# Reviewing mutations in a minibinder against a ComFB family protein

The target is a bacterial late competence development protein of the ComFB family.

Target sequence: MQYVNFDSVKNYYESLVFQHICTHYAAEPEFQQPGTLEDIACLALNQLPSRYVRFAIDASFYLSADEQQDMHDAVRKAVDKAAEYVRSHPKAAVL

Starting binder sequence: SPKLSPEERRAIFYQVIAILREEYGIEFSEDEKLQLAMNFVPLVFKYEKARSRKEIHAAVEEVAGKFSDPRKQLMFYIAREFLLALN

Backbone model:
């Protein structure tokens, strides 16, 4: 039987979303309930297009300045919108 | 500041990673390397637009400041020395 390992298949947006949340929201007192930052990440990722790659580190070097800016802007907008939703719906389950 | 090809960006990145491993005993996971690469590429674009060494130093301090991990901060300080040497 052929063995297949899918661990190398990654959504490029996950790292960008996680970094944005950690930089801008992780220390905010209003988001300290357990699971809240994860809920923000899920909401943001579900608003972003998928970008699956196998060689994500190398793919990073081939982004143009415009592509890099567009991806960072899309991540910022998606995360900020998700954070506002969570802020206005405290204790709401994300399902 | 000279413009760097994607291949030159990758080469500098991995040379810095190798220095961290060989001279400082610092190893990064694949996820950590991805995070560093995602922040290194925007730094290269700022370097290409920079008109002075002061602007390069400021760009490096800004990106390093995003990290509390001193291992990750050091990666960008070493990257600065490579970028400054290209001018």
């Amino acid at each position: 039987m052929q063995y297949v390992n899918f661990d190398s298949v990654k959504n490029y947006y996950e790292s960008l979303v996680f970094q944005h949340i950690c930089t801008h929201y992780a220390a905010e007192p209003e988001f300290q309930q357990p699971g809240t930052l994860e809920d923000i990440a899920c909401l943001a990722l579900n608003q972003l297009p998928s970008r699956y790659v196998r060689f994500a580190i190398d793919a990073s070097f081939y982004l143009s300045a415009d592509e890099q800016q567009d991806m960072h802007d899309a991540v910022r907008k998606a995360v900020d919108k998700a954070a506002e939703y969570v802020r206005s719906h405290p204790k709401a389950a994300v399902l | 500041s000279p413009k760097l090809s994607p291949e030159e960006r990758r080469a500098i990145f991995y040379q810095v990673i190798a220095i961290l491993r060989e001279e400082y005993g610092i190893e990064f996971s694949e996820d950590e390397k991805l995070q560093l690469a995602m922040n290194f590429v925007p730094l290269v674009f700022k370097y290409e637009k920079a008109r002075s060494r002061k602007e390069i130093h400021a760009a490096v301090e800004e990106v390093a400041g995003k990290f509390s991990d001193p291992r990750k901060q050091l990666m960008f300080y070493i990257a600065r020395e490579f970028l400054l040497a290209l001018n």

All structures and outcomes here are computed predictions, and none has been confirmed by experiment.

## Met38Gln

Met38Gln is predicted to bind better than the starting design. In the binder's second helix, Met38 lies against target Tyr12, Ser15 and Leu16. Glutamine keeps the packing on Tyr12 and Leu16 and adds a hydrogen bond to the Tyr12 backbone, which suggests that the site suits a long side chain with a polar tip. Binder Lys66 and Phe67 also reach target Thr23 and Gln19, respectively, while binder Val41 leaves target Ser60. This mutant becomes the template, the design on which further mutations are made.

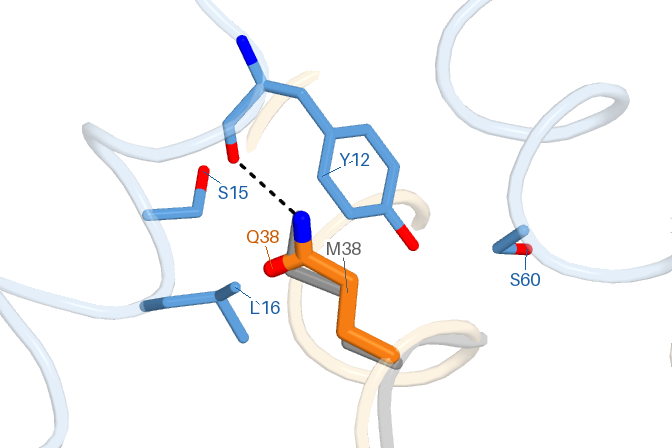
Met38Gln, with the old side chain in gray, the new one in orange, and target Tyr12, Ser15, Leu16 and Ser60 in blue. In every panel, a dashed line is a polar contact in that particular model; the text goes by what most predictions agree on, which may be fewer bonds.

## Arg10Lys

Arg10Lys scores level with the template. Either residue, on the binder's first helix, forms a salt bridge with target Asp58 and rests on target Phe61. A positive charge on a long stem appears sufficient, and arginine stays.

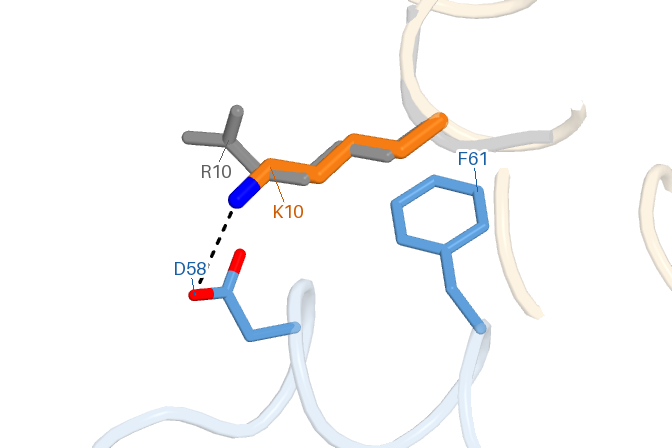
Arg10Lys beside target Asp58 and Phe61.

## Phe13Leu

With Phe13Leu, computed binding is essentially unchanged. Leucine takes over this first-helix contact with target Phe61, which binder Pro6 and Arg9 now also lean on. The contact seems not to need an aromatic partner, but the mutation is not kept.

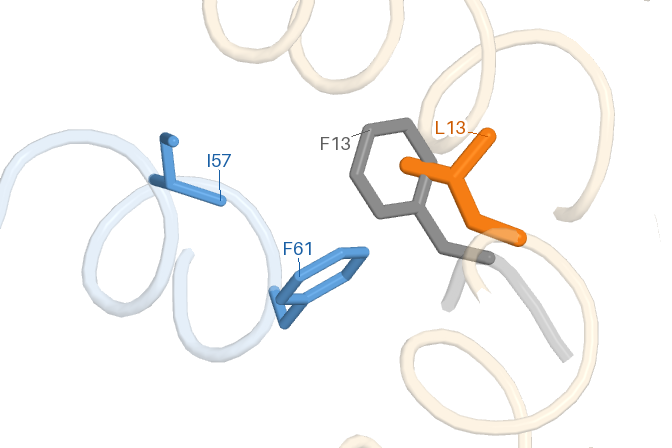
Phe13Leu with target Ile57 and Phe61.

## Arg9Tyr

Arg9Tyr is expected to leave affinity about the same. Binder Arg9 hydrogen-bonds to the backbone of target Phe61, whereas tyrosine packs against that residue. Other contacts appear, including a hydrogen bond from binder Tyr14 to target Asp58. The gains may simply offset the loss, and the template retains Arg9.

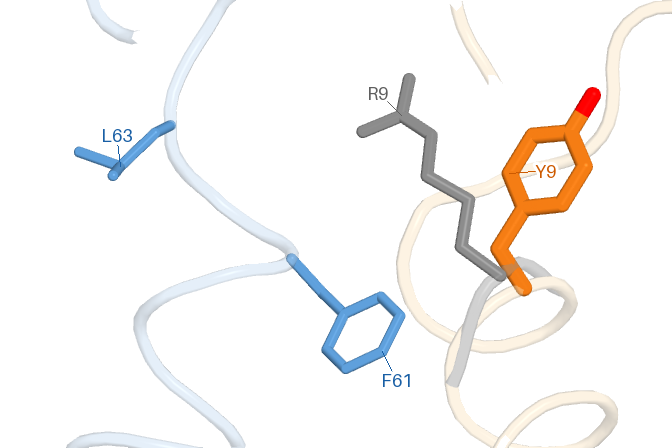
Arg9Tyr near target Phe61 and Leu63.

## Ala37Gly

Computed binding goes down with Ala37Gly. The methyl group of Ala37, on the binder's second helix, sits against target Phe61, while glycine only grazes target Ser60. Losing that packing is a likely cause, and glycine also tends to destabilize helices. Alanine stays.

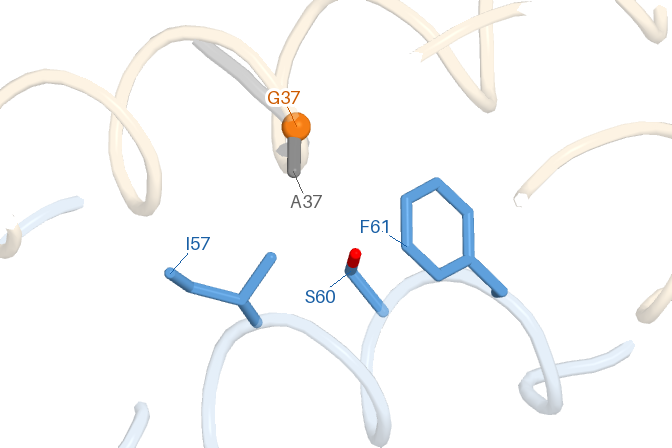
Ala37Gly facing target Ile57, Ser60 and Phe61.

## Tyr14Trp

Tyr14Trp is predicted to bind about as well as the template. On the binder's first helix, Tyr14 only brushes target Ile57, Asp58 and Phe61. The larger indole settles against Ile57, but this added packing brings no evident benefit and is not carried forward.

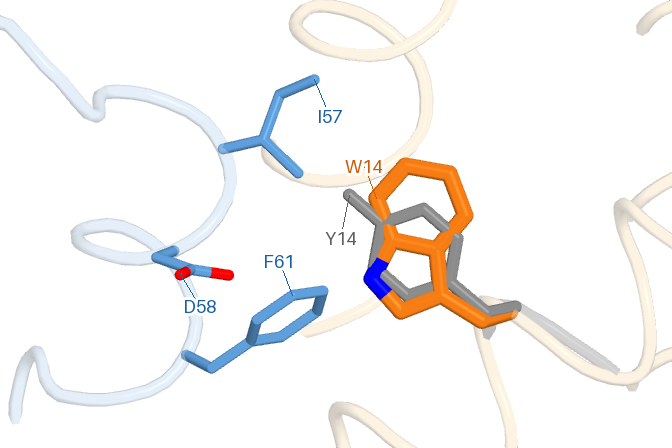
Tyr14Trp alongside target Ile57, Asp58 and Phe61.

## Gln35His

Gln35His scores below the template and is dropped. Gln35, on the binder's second helix, makes only glancing contact with target Gln19. Histidine packs against it, and binder Gln38 gains a backbone hydrogen bond to target His72. These added contacts do not explain the decline, though a rigid ring may fit poorly here.

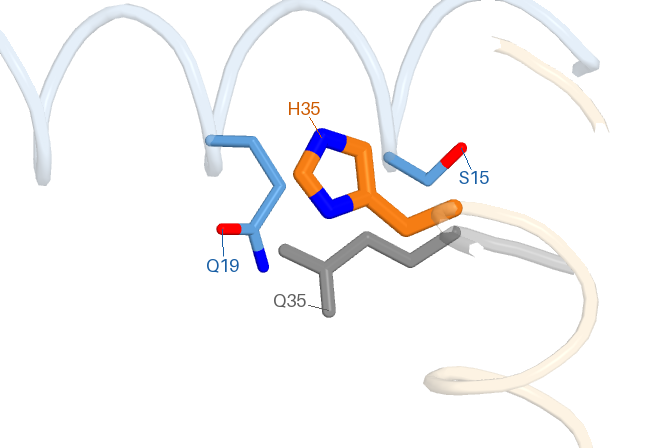
Gln35His next to target Ser15 and Gln19.

## Gln35Ala

Gln35Ala is expected to enhance affinity. Alanine packs against target Gln19, and binder Gln38 gains a hydrogen bond to that same residue, while binder Phe67 loses contact with it. Since histidine also packs on Gln19, that contact alone is an unlikely explanation. A small, helix-favoring side chain may instead leave room for the polar groups around it to pair. Met38Gln/Gln35Ala becomes the template.

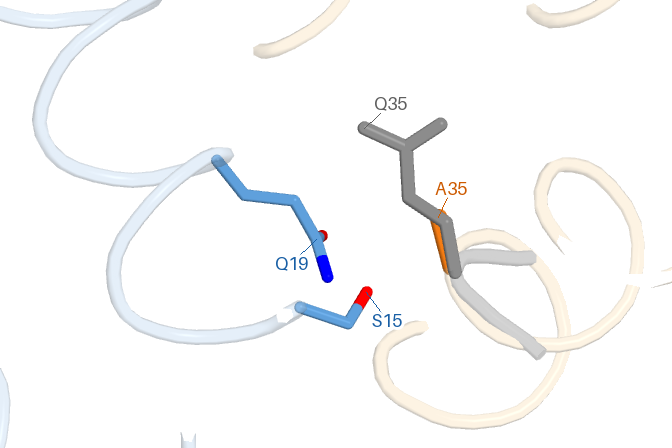
Gln35Ala with target Ser15 and Gln19.

## Arg21Lys

Arg21Lys leaves computed binding where it was. Neither side chain at this position in the binder's first helix makes a lasting contact with the target, and the charge is conserved. The template keeps Arg21.

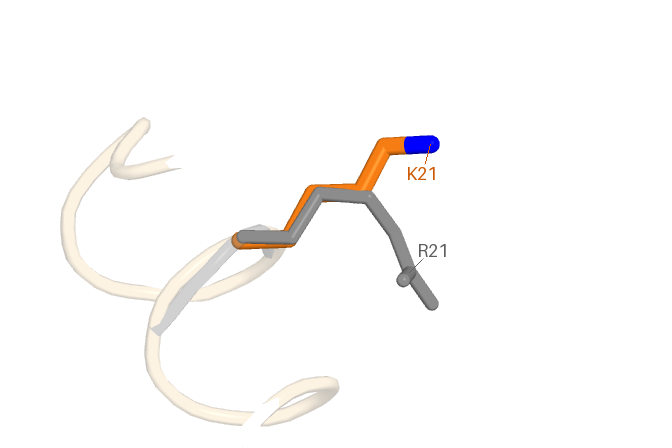
Arg21Lys, with no target residue near enough to be drawn.

## Arg10Lys with Ala35 in place

On the updated template, Arg10Lys again scores about the same. The binder's lysine reproduces both the salt bridge to target Asp58 and the packing on target Phe61. The two basic residues look interchangeable in either background, and arginine remains.

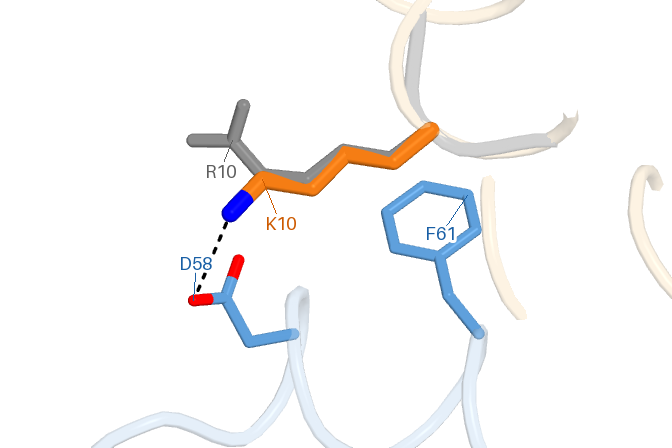
Arg10Lys against target Asp58 and Phe61.

## Gln15Glu

No real change in affinity is expected from Gln15Glu. This position in the binder's first helix has no persistent target partner before or after, so the new negative charge presumably has little to attract or repel across the interface. The mutation is set aside.

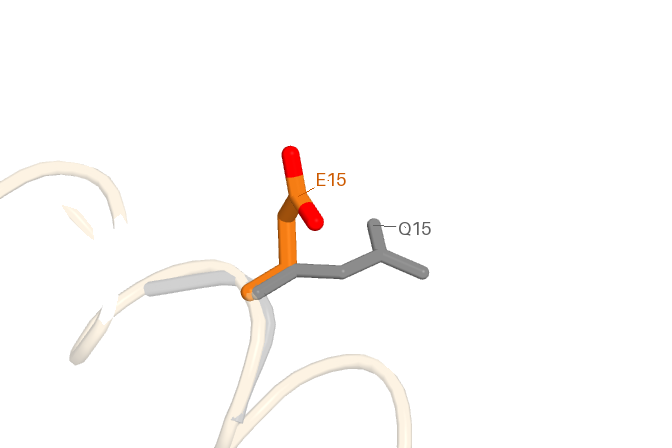
Gln15Glu, with no target residue within drawing range.

## Leu34Glu

Leu34Glu is predicted to bind worse. Leu34, on the binder's second helix, nestles against target Ser15, Ala56 and Ile57. Glutamate still touches Ala56 and Ile57, and it forms a salt bridge with target Lys10 and a hydrogen bond with Ser15. However, binder Gln38 loses its hydrogen bonds to target Ser15 and Gln19, and binder Ala35 comes off Gln19. The new polar contacts probably cannot repay the cost of placing a charge against a largely nonpolar patch, so leucine stays.

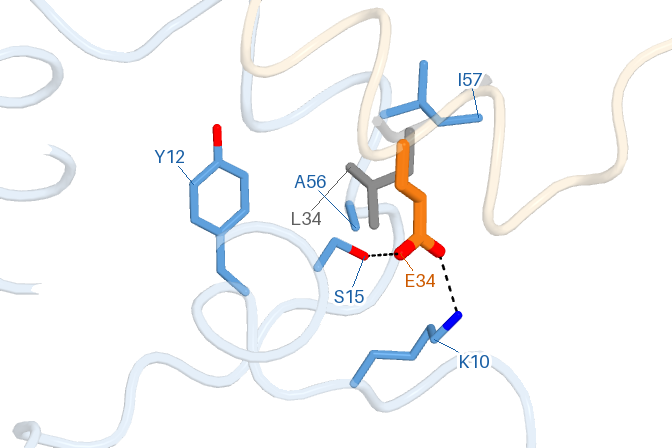
Leu34Glu among target Lys10, Tyr12, Ser15, Ala56 and Ile57.

## Gln38Ile

Computed binding goes down sharply with Gln38Ile, which is rejected. In the template, binder Gln38 packs on target Tyr12 and Leu16 and hydrogen-bonds to Ser15, Gln19 and the Tyr12 backbone. Isoleucine preserves the packing, but its side chain cannot form hydrogen bonds. The salt bridge from binder Asp31 to target Lys10 also disappears, as does the bond from binder Asn39 to target Gln19. Nonpolar contact alone seems inadequate at this site.

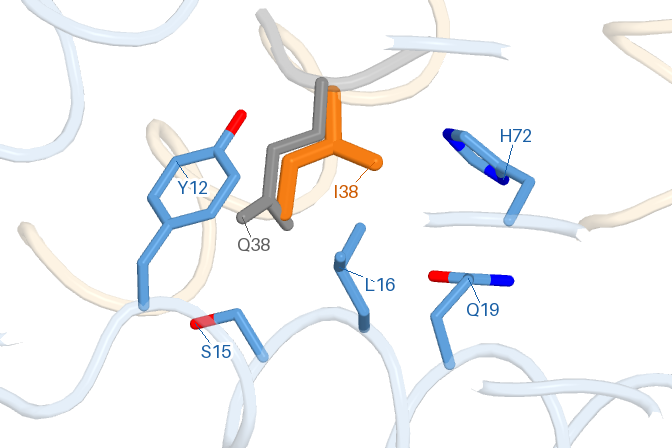
Gln38Ile with target Tyr12, Ser15, Leu16, Gln19 and His72.

## Ala35Tyr

Ala35Tyr scores far below the template. The ring spreads over target Ser15, Leu16 and Gln19, where binder Ala35 touches only Gln19. Binder Gln38 loses its hydrogen bonds to Ser15 and Gln19, and binder Asn39 loses its bond to Gln19. Together with the histidine and glutamine results, this suggests that bulk at position 35 crowds the site. Alanine is retained.

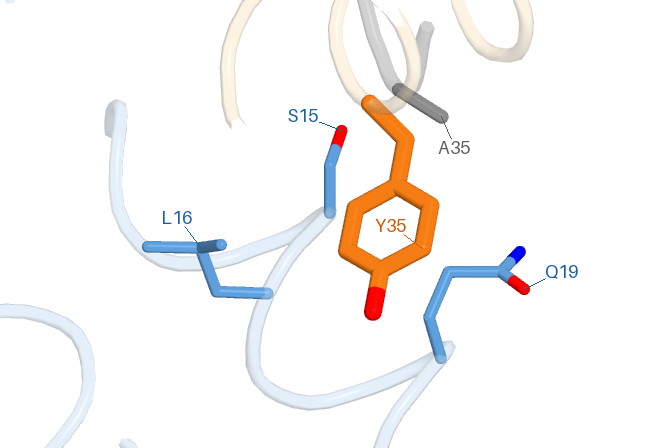
Ala35Tyr against target Ser15, Leu16 and Gln19.

## Gln38Val

Gln38Val is expected to reduce affinity greatly. Valine still meets target Tyr12 and Leu16 but supplies none of glutamine's hydrogen bonds, and binder Ala35 and Asn39 both disengage from target Gln19. Like isoleucine, it lacks a polar tip and is branched close to the backbone, an awkward shape for a helix. The template is unchanged.

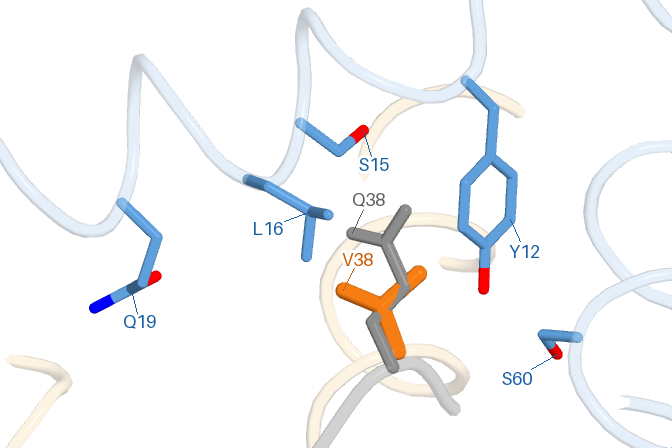
Gln38Val near target Tyr12, Ser15, Leu16, Gln19 and Ser60.

## Gln38Tyr

Gln38Tyr is predicted to bind much worse. The binder's tyrosine keeps the packing on target Tyr12 and Leu16, but its hydrogen bonds go to target Gln68 and the His72 backbone in place of glutamine's partners. Binder Val41 also loses contact with Gln68. Hydrogen bonding in itself is apparently not enough when a large ring directs it elsewhere, and Gln38 stays.

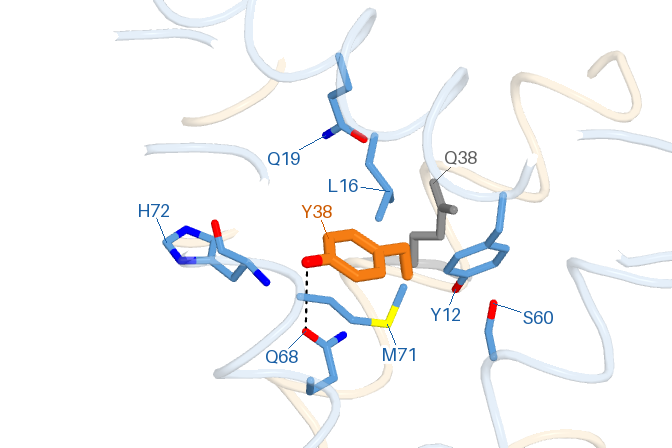
Gln38Tyr with target residues including Tyr12, Leu16, Gln19, Gln68 and His72.

## Asn39Trp

Asn39Trp scores on a par with the template and is not adopted. This second-helix position trades a hydrogen bond with target Gln19 for packing on target His72. Binder Ala35 leaves Gln19, and binder Gln38 loses its bonds to target Ser15 and Gln19, while binder Phe67 and the backbone of binder Lys66 engage Gln19. The new contacts may compensate. The result also cautions against blaming the declines in other mutants on those lost bonds alone.

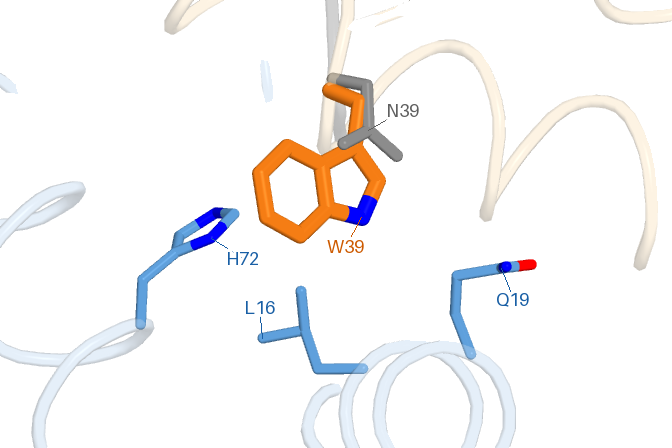
Asn39Trp beside target Leu16, Gln19 and His72.

## Val41His

With Val41His, computed binding goes down steeply. Val41, on the binder's second helix, fits against target Phe61 and Gln68. Histidine keeps these contacts and hydrogen-bonds to the side chain and backbone of target Ser60. Yet binder Ala37 comes off Phe61, binder Pro42 comes off Gln68, and binder Glu7 loses its hydrogen bond to target Tyr62. The larger polar ring plausibly pushes its neighbors out of place, so valine is kept.

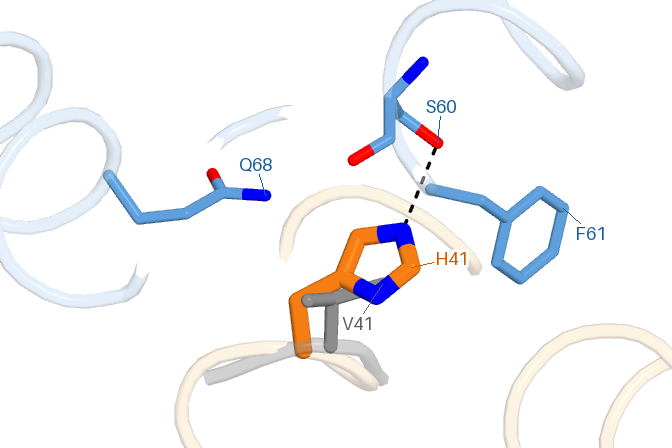
Val41His among target Ser60, Phe61 and Gln68.

## Gln38Asp

Gln38Asp scores well below the template, a large drop, and is discarded. The binder's aspartate hydrogen-bonds to target Tyr12 and Gln19, with a backbone bond to target Gln68, but it no longer packs on Tyr12 or Leu16. The salt bridge from binder Asp31 to target Lys10 is lost too. Aspartate is probably too short, and its charge too costly to bury, to stand in for glutamine.

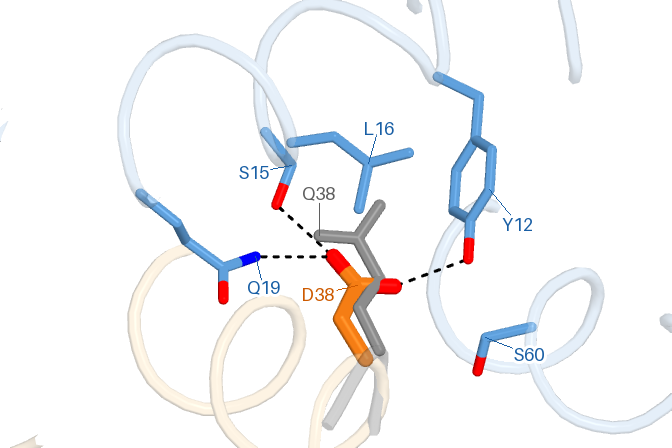
Gln38Asp with target Tyr12, Ser15, Leu16, Gln19 and Ser60.

## The resulting design

The best design overall is Met38Gln/Gln35Ala. It is predicted to bind far better than the starting binder, and its interface is modelled with confidence.

Final binder sequence: SPKLSPEERRAIFYQVIAILREEYGIEFSEDEKLALAQNFVPLVFKYEKARSRKEIHAAVEEVAGKFSDPRKQLMFYIAREFLLALN

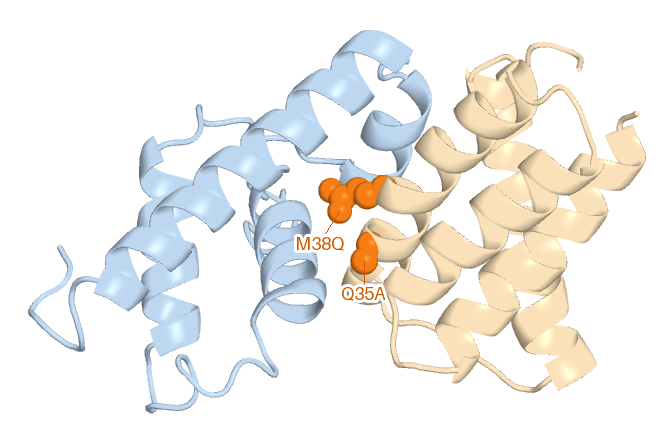
The whole final complex, with the target in pale blue, the binder in pale orange and the side chains that differ from the start as orange spheres.

## What the target asks of a binder

The predictions favor a closely fitted second helix. Binder position 38 is best served by glutamine, which both packs on target Tyr12 and Leu16 and hydrogen-bonds to Ser15, Gln19 and the Tyr12 backbone. Methionine scores below it, and isoleucine, valine, tyrosine and aspartate far below. Binder position 35 favors a small alanine opposite target Gln19, and position 34 favors nonpolar leucine over glutamate against target Ala56 and Ile57.

Target Phe61 is the other focus, surrounded by binder Arg10, Phe13, Ala37, Phe40 and Val41. Here the predictions favor keeping the methyl group at 37 and a compact nonpolar side chain at 41. Position 10 accepts arginine or lysine as the partner for target Asp58. The substitutions tried at binder positions 9, 13, 14, 15, 21 and 39 make little difference.

Several contacts are never tested by mutation, including binder Pro6 and Glu7 with target Tyr62, binder Asp31 with target Lys10, and binder Pro42 and Phe45 with target Gln68, so their importance is unknown.

The predictions argue against rings at binder positions 35, 38 and 41, negative charge at 34 and 38, and glycine at 37. Several mutants gain hydrogen bonds and still score lower, so a new contact is best weighed against what it displaces.